The target was a dinitrogenase iron-molybdenum cofactor biosynthesis protein from unclassified Bacillota, or possibly one domain of it.

Target sequence: MKIAVASMQEEVSQHFGHCEKFKVFTIVDNAVTSVEEIINPAQHSHGQLPAMLMQYGVNIVIAGGIGTGAKQLLQKADILVYSGVNGNVEEAVHLYLSGKLVDANTDCGHHHGDDHNHGQHNGHHH

Starting minibinder: MSAEEILREAMNIVRELKEEASPEELEAIAEFAIEWVIRDARRNGISEEEQRRILEDLKEFLRRLLQ

The predicted pose of the binder on its target:
Amino acid sequence: MKIAVASMQEEVSQHFGHCEKFKVFTIVDNAVTSVEEIINPAQHSHGQLPAMLMQYGVNIVIAGGIGTGAKQLLQKADILVYSGVNGNVEEAVHLYLSGKLVDANTDCGHHHGDDHNHGQHNGHHH
Amino acid sequence: MSAEEILREAMNIVRELKEEASPEELEAIAEFAIEWVIRDARRNGISEEEQRRILEDLKEFLRRLLQ
């Protein structure tokens, strides 16, 4: 299993598409066995990163923030997305492995940019 | 999954994504769909000839839809 973390140095990046790099953790038997770094090229488009991560065999993405378009592409590739994550990259991976990492924006594309809740959510609040 | 089913699913994914896409996102959607077909054709043991054929059909579909 491979977990990609959008990274700025050793911190989770708040910008999936504009992060410095992706730190890719290979997990076997719920333990980190290797870590690789994929430098985010200066040139990119919004969707090129999801296609790249799919080619790399990534199963899970962790980021502070991610645009709706990129998230949709990752989801169509069956890549789980954890957004709204802050702090140290390795700590975020540890939280995932212990079952404690929370996706703060499970419905971000639906409620994005709105301060009020329409109460149309069934699964998250319900 | 057959070669034709893979192509049909890729086209459905593109149509769904295009409905909400900005003009800047269209190239990215096209690149994603091509990689999606390559991955799924490999997973399903689709022959090189059939993979090439459905990729050519996908590229024609993308050209028509995204122009």
């Amino acid at each position: 299993m491979k977990i990609a973390v959008a990274s700025m140095q050793e911190e989770v990046s708040q910008h999936f598409g504009h992060c410095e790099k992706f730190k890719v953790f290979t997990i076997v038997d719920n333990a980190v066995t290797s870590v690789e770094e994929i430098i985010n090229p200066a040139q990119h488009s919004h969707g090129q990163l999801p296609a790249m991560l799919m080619q790399y065999g990534v199963n899970i993405v962790i980021a502070g923030g991610i645009g709706t378009g990129a998230k949709q592409l990752l989801q169509k590739a069956d890549i789980l997305v954890y957004s709204g994550v802050n702090g140290n990259v390795e700590e975020a991976v540890h939280l995932y492995l212990s079952g404690k990492l929370v996706d703060a924006n499970t419905d971000c594309g639906h409620h994005h940019g709105d301060d009020h809740n329409h109460g149309q959510h069934n699964g998250h609040h319900h | 999954m057959s070669a034709e089913e893979i192509l049909r699913e890729a086209m459905n994914i593109v149509r769904e994504l295009k409905e909400e896409a900005s003009p800047e996102e269209l190239e990215a959607i096209a690149e994603f769909a091509i990689e999606w077909v390559i991955r799924d054709a490999r997973r399903n043991g689709i022959s090189e000839e059939e993979q090439r054929r459905i990729l050519e059909d996908l590229k024609e579909f993308l050209r028509r839809l995204l122009q």

All structures and binding outcomes described here were predicted by computation, and none was measured in an assay.

The first step combined E16R, E31K and R39K, and came out behind the starting design in the prediction. In the binder's first helix, Glu16 had formed a salt bridge with target Lys76. In its second, Glu31 had hydrogen-bonded to target Gln48, while Arg39 had lain against target Met54 and hydrogen-bonded to the backbone of Ala77. The variant could not be placed reliably on the target. Putting a positive charge opposite Lys76 was a plausible cause, though the other substitutions may have contributed.

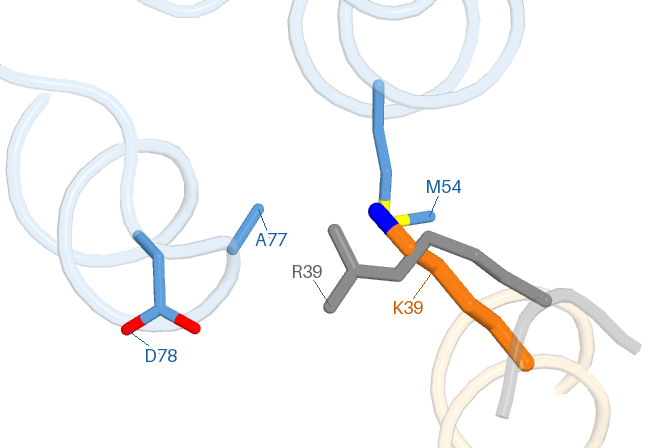
R39K beside target Met54, Ala77 and Asp78, with the old side chain in gray, the new one in orange and target residues in blue. Throughout, dashed lines are the polar contacts of just the one model drawn; the description keeps to bonds found in a majority of the models.

Step two, with I13Q, F32M and R39M, also came out behind in the prediction. Binder Ile13 had rested against target Lys76, and Phe32, in the second helix, had covered a largely nonpolar patch formed by target Met54, Leu73, Lys76 and Ala77. No dependable binding arrangement emerged. Methionine is hydrophobic, but it offers neither the flat ring of phenylalanine nor the hydrogen-bond donors of arginine, and either loss could have mattered.

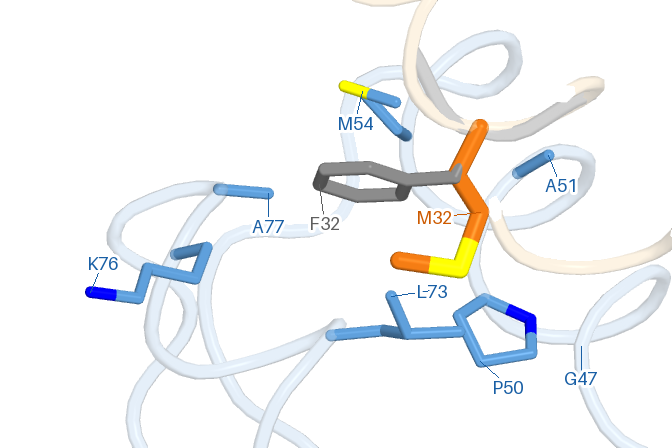
F32M laid onto the earlier design's pose, near target Met54, Leu73, Lys76 and Ala77.

I13D, E20L and E35T followed, and the prediction placed this variant behind the start. Glu20, in a binder loop, had hydrogen-bonded to target Gln72. Glu35, in the second helix, had lain along target Ala51 and Gln55 and hydrogen-bonded to the latter. Leucine cannot form the first bond, threonine has less reach, and aspartate put a charge in place of Ile13's hydrocarbon. With the variant's position uncertain, these possible costs could not be separated.

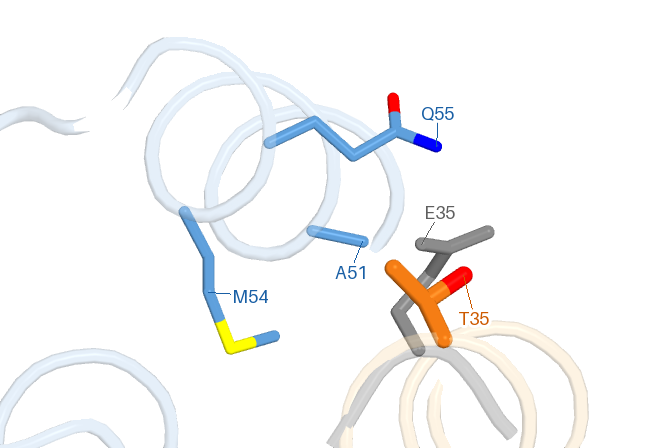
E35T laid onto the earlier design's pose, beside target Ala51, Met54 and Gln55.

In step four, F32E was made alone and came out behind in the prediction. The binder lost the ring that had spanned target Met54, Leu73, Lys76 and Ala77, and no longer docked convincingly. A carboxylate is costly to remove from water, and the nearby charge of Lys76 apparently could not compensate on such a nonpolar surface.

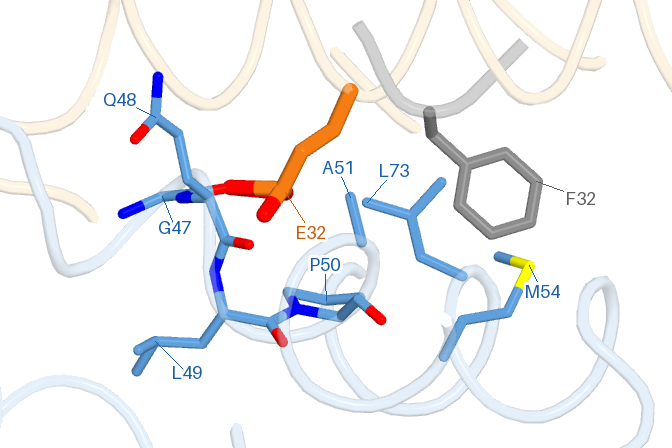
F32E among target residues including Pro50, Ala51, Met54 and Leu73.

The pairing of E16W with E35Y finished behind in the prediction as well. Aromatic rings replaced the binder glutamates that had paired with target Lys76 and hydrogen-bonded to target Gln55, and the modelled complex became unreliable. The salt bridge was necessarily forfeited, and the bulky rings may also have fitted poorly where flexible chains had been.

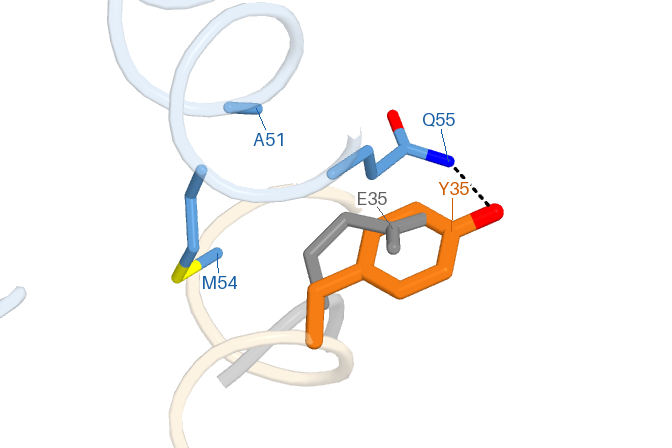
E35Y beside target Ala51, Met54 and Gln55.

Step six tested F32V alone, which came out behind in the prediction. Valine kept the position nonpolar, yet the binder found no well-defined place on the target. Its short, branched side chain probably could not stretch from target Met54 to Leu73 as the ring had, and it is also less suited to a helix. Together with F32E, this suggested that the site needed both size and hydrophobicity.

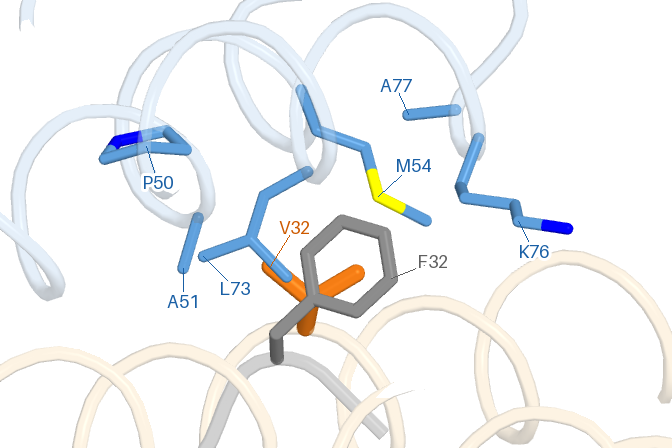
F32V facing target Met54, Leu73, Lys76 and Ala77.

With I13E, E16R and E31D, the design again fell behind in the prediction. Both binder residues that had met target Lys76 were altered, and the acid that had hydrogen-bonded to target Gln48 was shortened. No trustworthy complex resulted. If reversing the charge at position 16 was the problem, a new acid at position 13 did not make up for it.

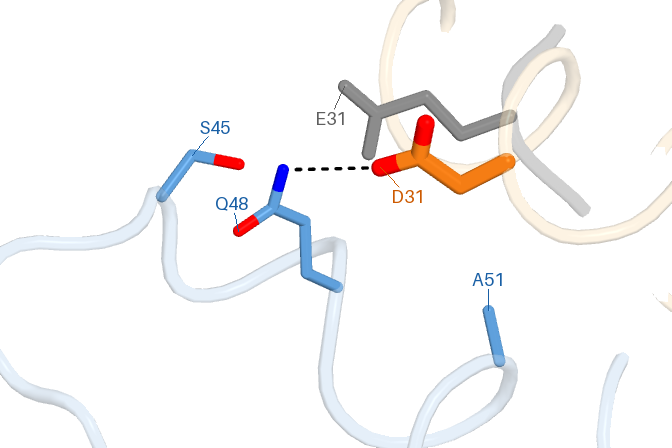
E31D near target Ser45, Gln48 and Ala51.

Step eight, L17M, came out about level with the start in the prediction and was not kept. Leu17, in the binder's first helix, had rested on target Gln72 and Leu73. Methionine preserved those contacts and also reached Gly69. The position seemed to accept either hydrophobic side chain, with no evident benefit from the extra reach.

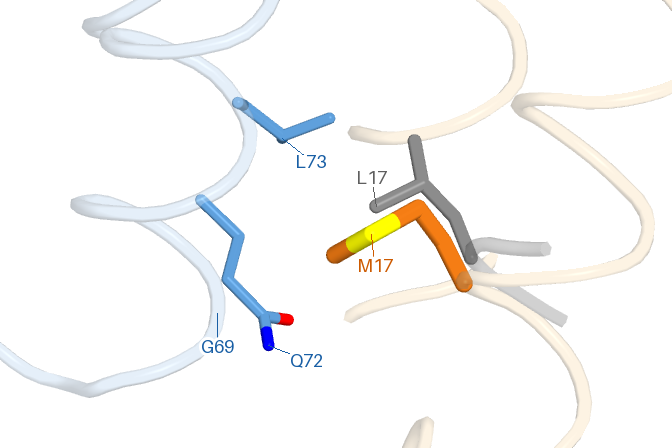
L17M beside target Gly69, Gln72 and Leu73.

The lone substitution E20W came out behind in the prediction. The binder's loop glutamate had hydrogen-bonded to target Gln72, whereas the tryptophan variant had no reliable placement. Like the leucine tried earlier, tryptophan put a hydrophobic group where a polar one had been, which may have suited this loop poorly.

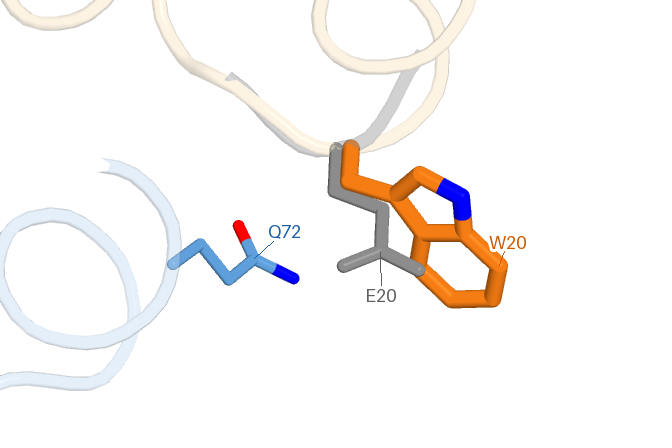
E20W laid onto the earlier design's pose, near target Gln72.

Step ten, E31A, came out ahead in the prediction and became the best design so far. Binder Glu31 had both touched and hydrogen-bonded to target Gln48, and alanine kept the touch without the bond. That bond was evidently dispensable. Alanine favors helices and spares the interface a partly buried charge, which might explain the gain and would fit the earlier variants carrying lysine or aspartate here.

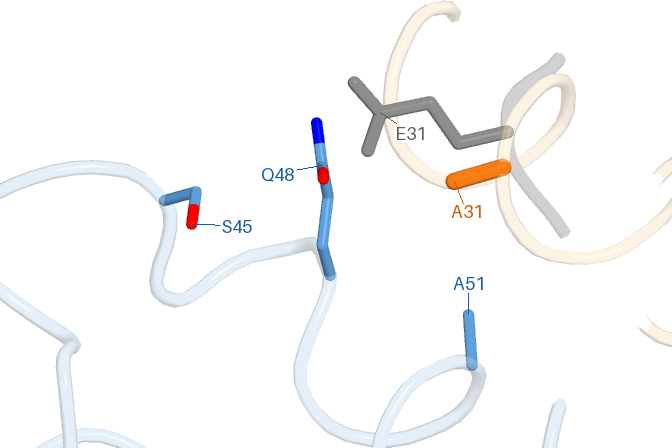
E31A near target Ser45, Gln48 and Ala51.

Adding I13K, E35M and R52E to that design left it behind in the prediction. Binder Ile13 had by then no consistent contact with the target, and its lysine replacement only grazed Lys76, bringing like charges together. Met35 met target Ala51, Met54 and Gln55 just as Glu35 did in the best design so far. Position 52, in the binder's third helix, made no lasting contact in either form. Repulsion from Lys76 or altered charge pairing within the binder were possible causes, but the contacts did not settle the matter.

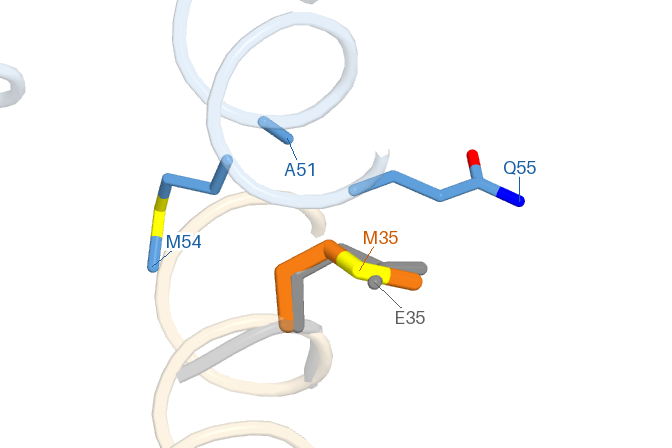
E35M beside target Ala51, Met54 and Gln55.

Step twelve brought together I13V, E16L and A28P, and came out far behind in the prediction. Binder Ala28 had sat against target Gly47, and Glu16 had still paired with target Lys76. The variant could not be positioned with any assurance. Leucine cannot make that salt bridge, and proline, which lacks a backbone NH, may have distorted the second helix where it lay close to the target.

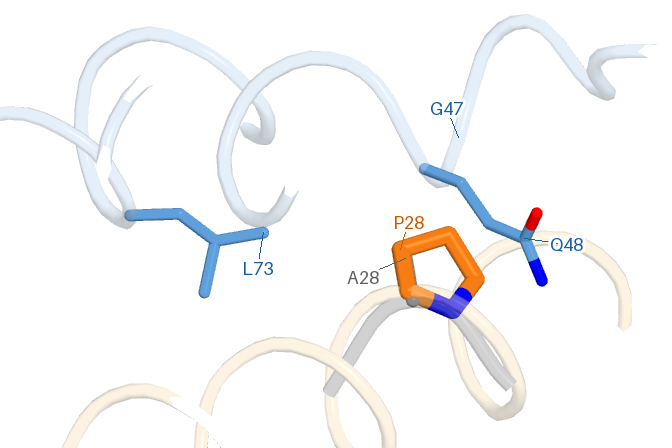
A28P near target Gly47, Gln48 and Leu73.

L17Q, E25R and E35D together also ended far behind in the prediction. Binder Leu17 had leaned on target Leu73, Glu25 in the second helix had just brushed target Gly69, and Glu35 had extended over target Ala51, Met54 and Gln55. No credible docking remained. Glutamine made a hydrophobic contact polar, arginine brought a long, charged chain toward Gly69, and aspartate drew its charge closer to the helix, so any of them could have been responsible.

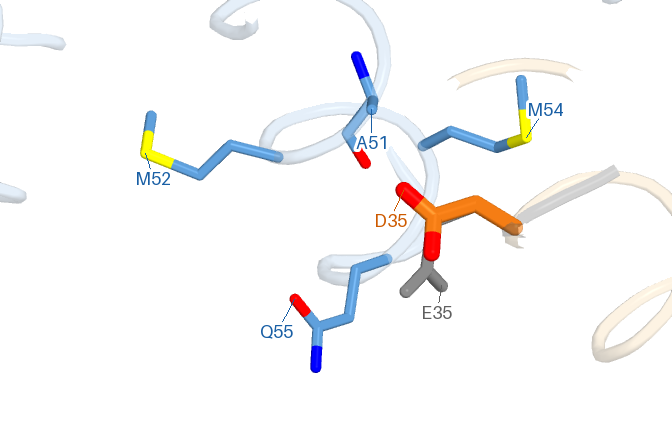
E35D laid onto the earlier design's pose, near target Ala51, Met54 and Gln55.

In step fourteen, E49R came out about even with the best design so far in the prediction and was set aside. Neither glutamate nor arginine at this position in the binder's third helix engaged the target consistently, which probably explained why reversing the charge mattered so little.

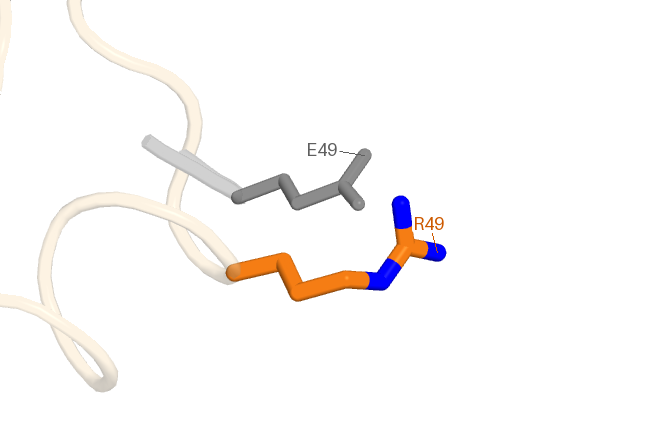
E49R, with no target residue close enough to be drawn.

The prediction put the next combination, I13A, W36Y and R39I, far behind. Binder Trp36, in the second helix, had rested on target Met54, while Arg39 had touched Met54 and Ala77 and hydrogen-bonded to the Ala77 backbone. The variant's placement was too uncertain to show new contacts. Tyrosine kept an aromatic ring and Ile13 had not been in steady contact, so the likeliest cost was isoleucine's inability to supply arginine's hydrogen bond.

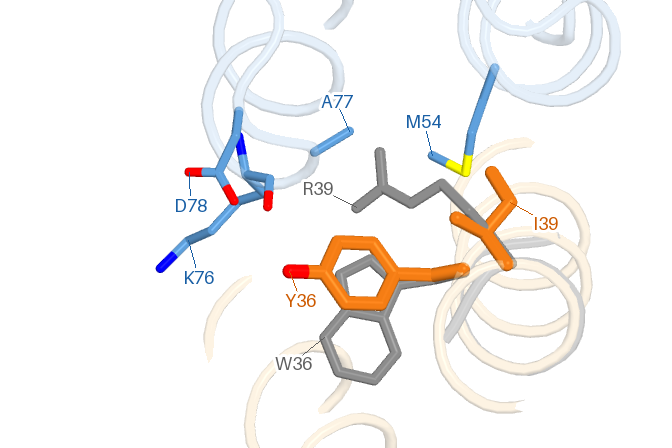
W36Y and R39I laid onto the earlier design's pose, near target Met54, Lys76, Ala77 and Asp78.

Step sixteen combined E25M, E35M and W36Y, came out ahead in the prediction, and was carried forward as the best design so far. Where binder Glu25 had only skimmed target Gly69, Met25 lay against both Gly69 and Leu73. Met35 retained the contacts with target Ala51, Met54 and Gln55, Tyr36 stayed on Met54, and binder Ile13 regained its contact with target Lys76. Trading two acids for methionines plausibly suited this nonpolar surface, although no single substitution could be credited. E35M and W36Y had each appeared in a variant that fell behind, a reminder that a group's result need not describe its members.

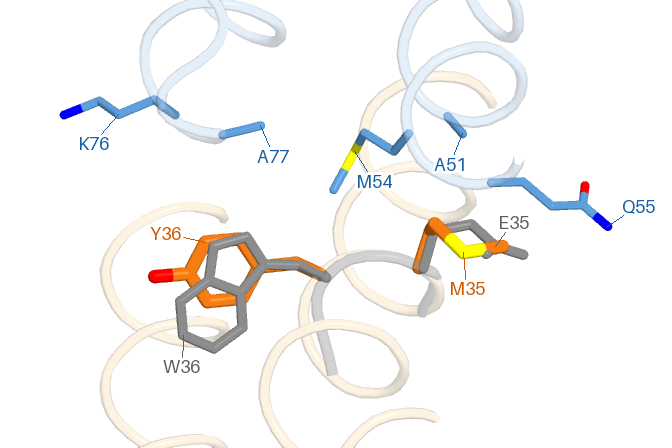
E35M and W36Y near target Ala51, Met54, Gln55, Lys76 and Ala77.

A31T and F32E, made on this new background, came out far behind in the prediction. Binder Ala31 had made glancing contact with target Gln48 and Ala51, and Phe32 had still covered target Met54, Leu73, Lys76 and Ala77. The complex lost its defined arrangement. Since F32E had already been unfavorable alone, it probably accounted for much of the loss, leaving threonine's effect unknown.

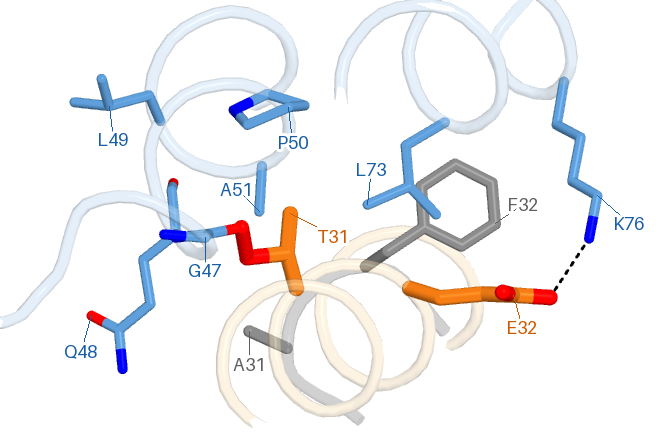
A31T and F32E among target residues including Gln48, Ala51, Leu73 and Lys76.

Step eighteen, A28G with D40G, came out ahead in the prediction, and both substitutions were kept. Binder Ala28 had pressed against target Gly47, whereas Gly28 only lightly met Gly47, Gln48 and Leu73. Position 40, also in the second helix, had no consistent target contact before or after. Elsewhere, binder Leu17 gained contact with target Gln72, Glu24 with His46, and Arg39 with Met54. Glycine usually destabilizes a helix, but removing the methyl group at position 28 may have let the binder settle closer. Neither substitution was tested alone.

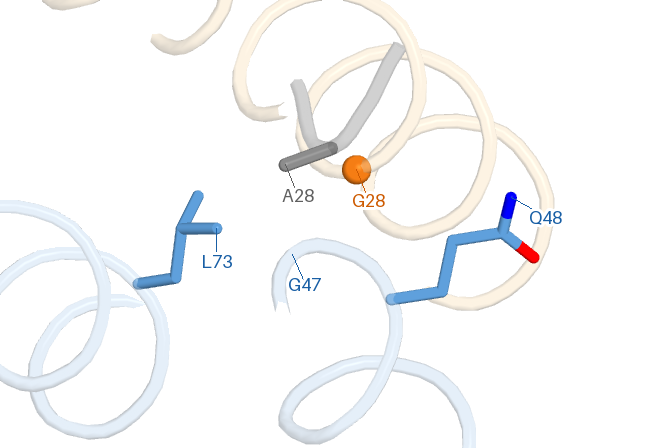
A28G near target Gly47, Gln48 and Leu73.

This design was the best overall. It carried E25M, A28G, E31A, E35M, W36Y and D40G, came out far ahead of the start in the prediction, and had a confidently modelled interface.

Final sequence: MSAEEILREAMNIVRELKEEASPEMLEGIAAFAIMYVIRGARRNGISEEEQRRILEDLKEFLRRLLQ

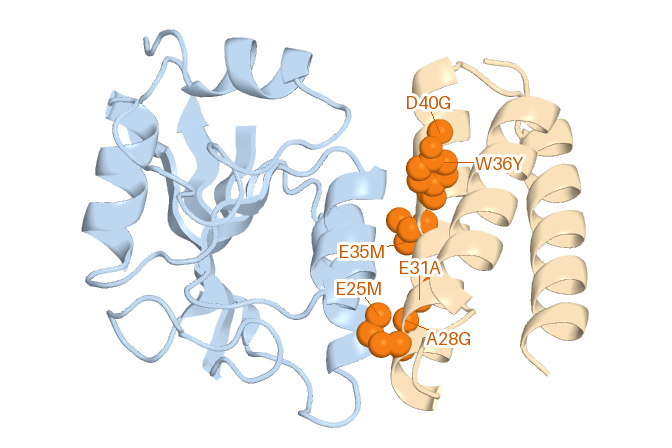
The final complex, with the target in pale blue, the binder in pale orange and the side chains that differ from the start as orange spheres.

Taken together, the predictions favored a binder whose second helix laid nonpolar side chains across target Met54, Leu73 and their neighbors. The clearest preference was for a large hydrophobic residue at binder position 32, where phenylalanine outperformed both valine and glutamate. Around it, Met25 covered target Gly69 and Leu73, Ile29 touched Leu73, Met35 lay along Ala51 and Gln55, and aromatic Tyr36 met Met54. From the first helix, Ile13 rested on target Lys76 and Leu17 on Gln72 and Leu73, with methionine an acceptable alternative at 17. Small residues were favored at binder positions 28 and 31, near target Gly47 and Gln48.

Polar contacts bordered this patch. Binder Glu16 paired with target Lys76, Arg39 hydrogen-bonded to the backbone of target Ala77, and Glu24 hydrogen-bonded to target His46 and the backbone at His46 and Gly47. Every variant that replaced Glu16 or Arg39 came out behind, though always alongside other substitutions, and Glu24 was never varied. The predictions argued most directly against a small or charged side chain at position 32 and tryptophan at position 20, and more tentatively against positive charge facing target Lys76, proline at 28 and short polar residues at 35.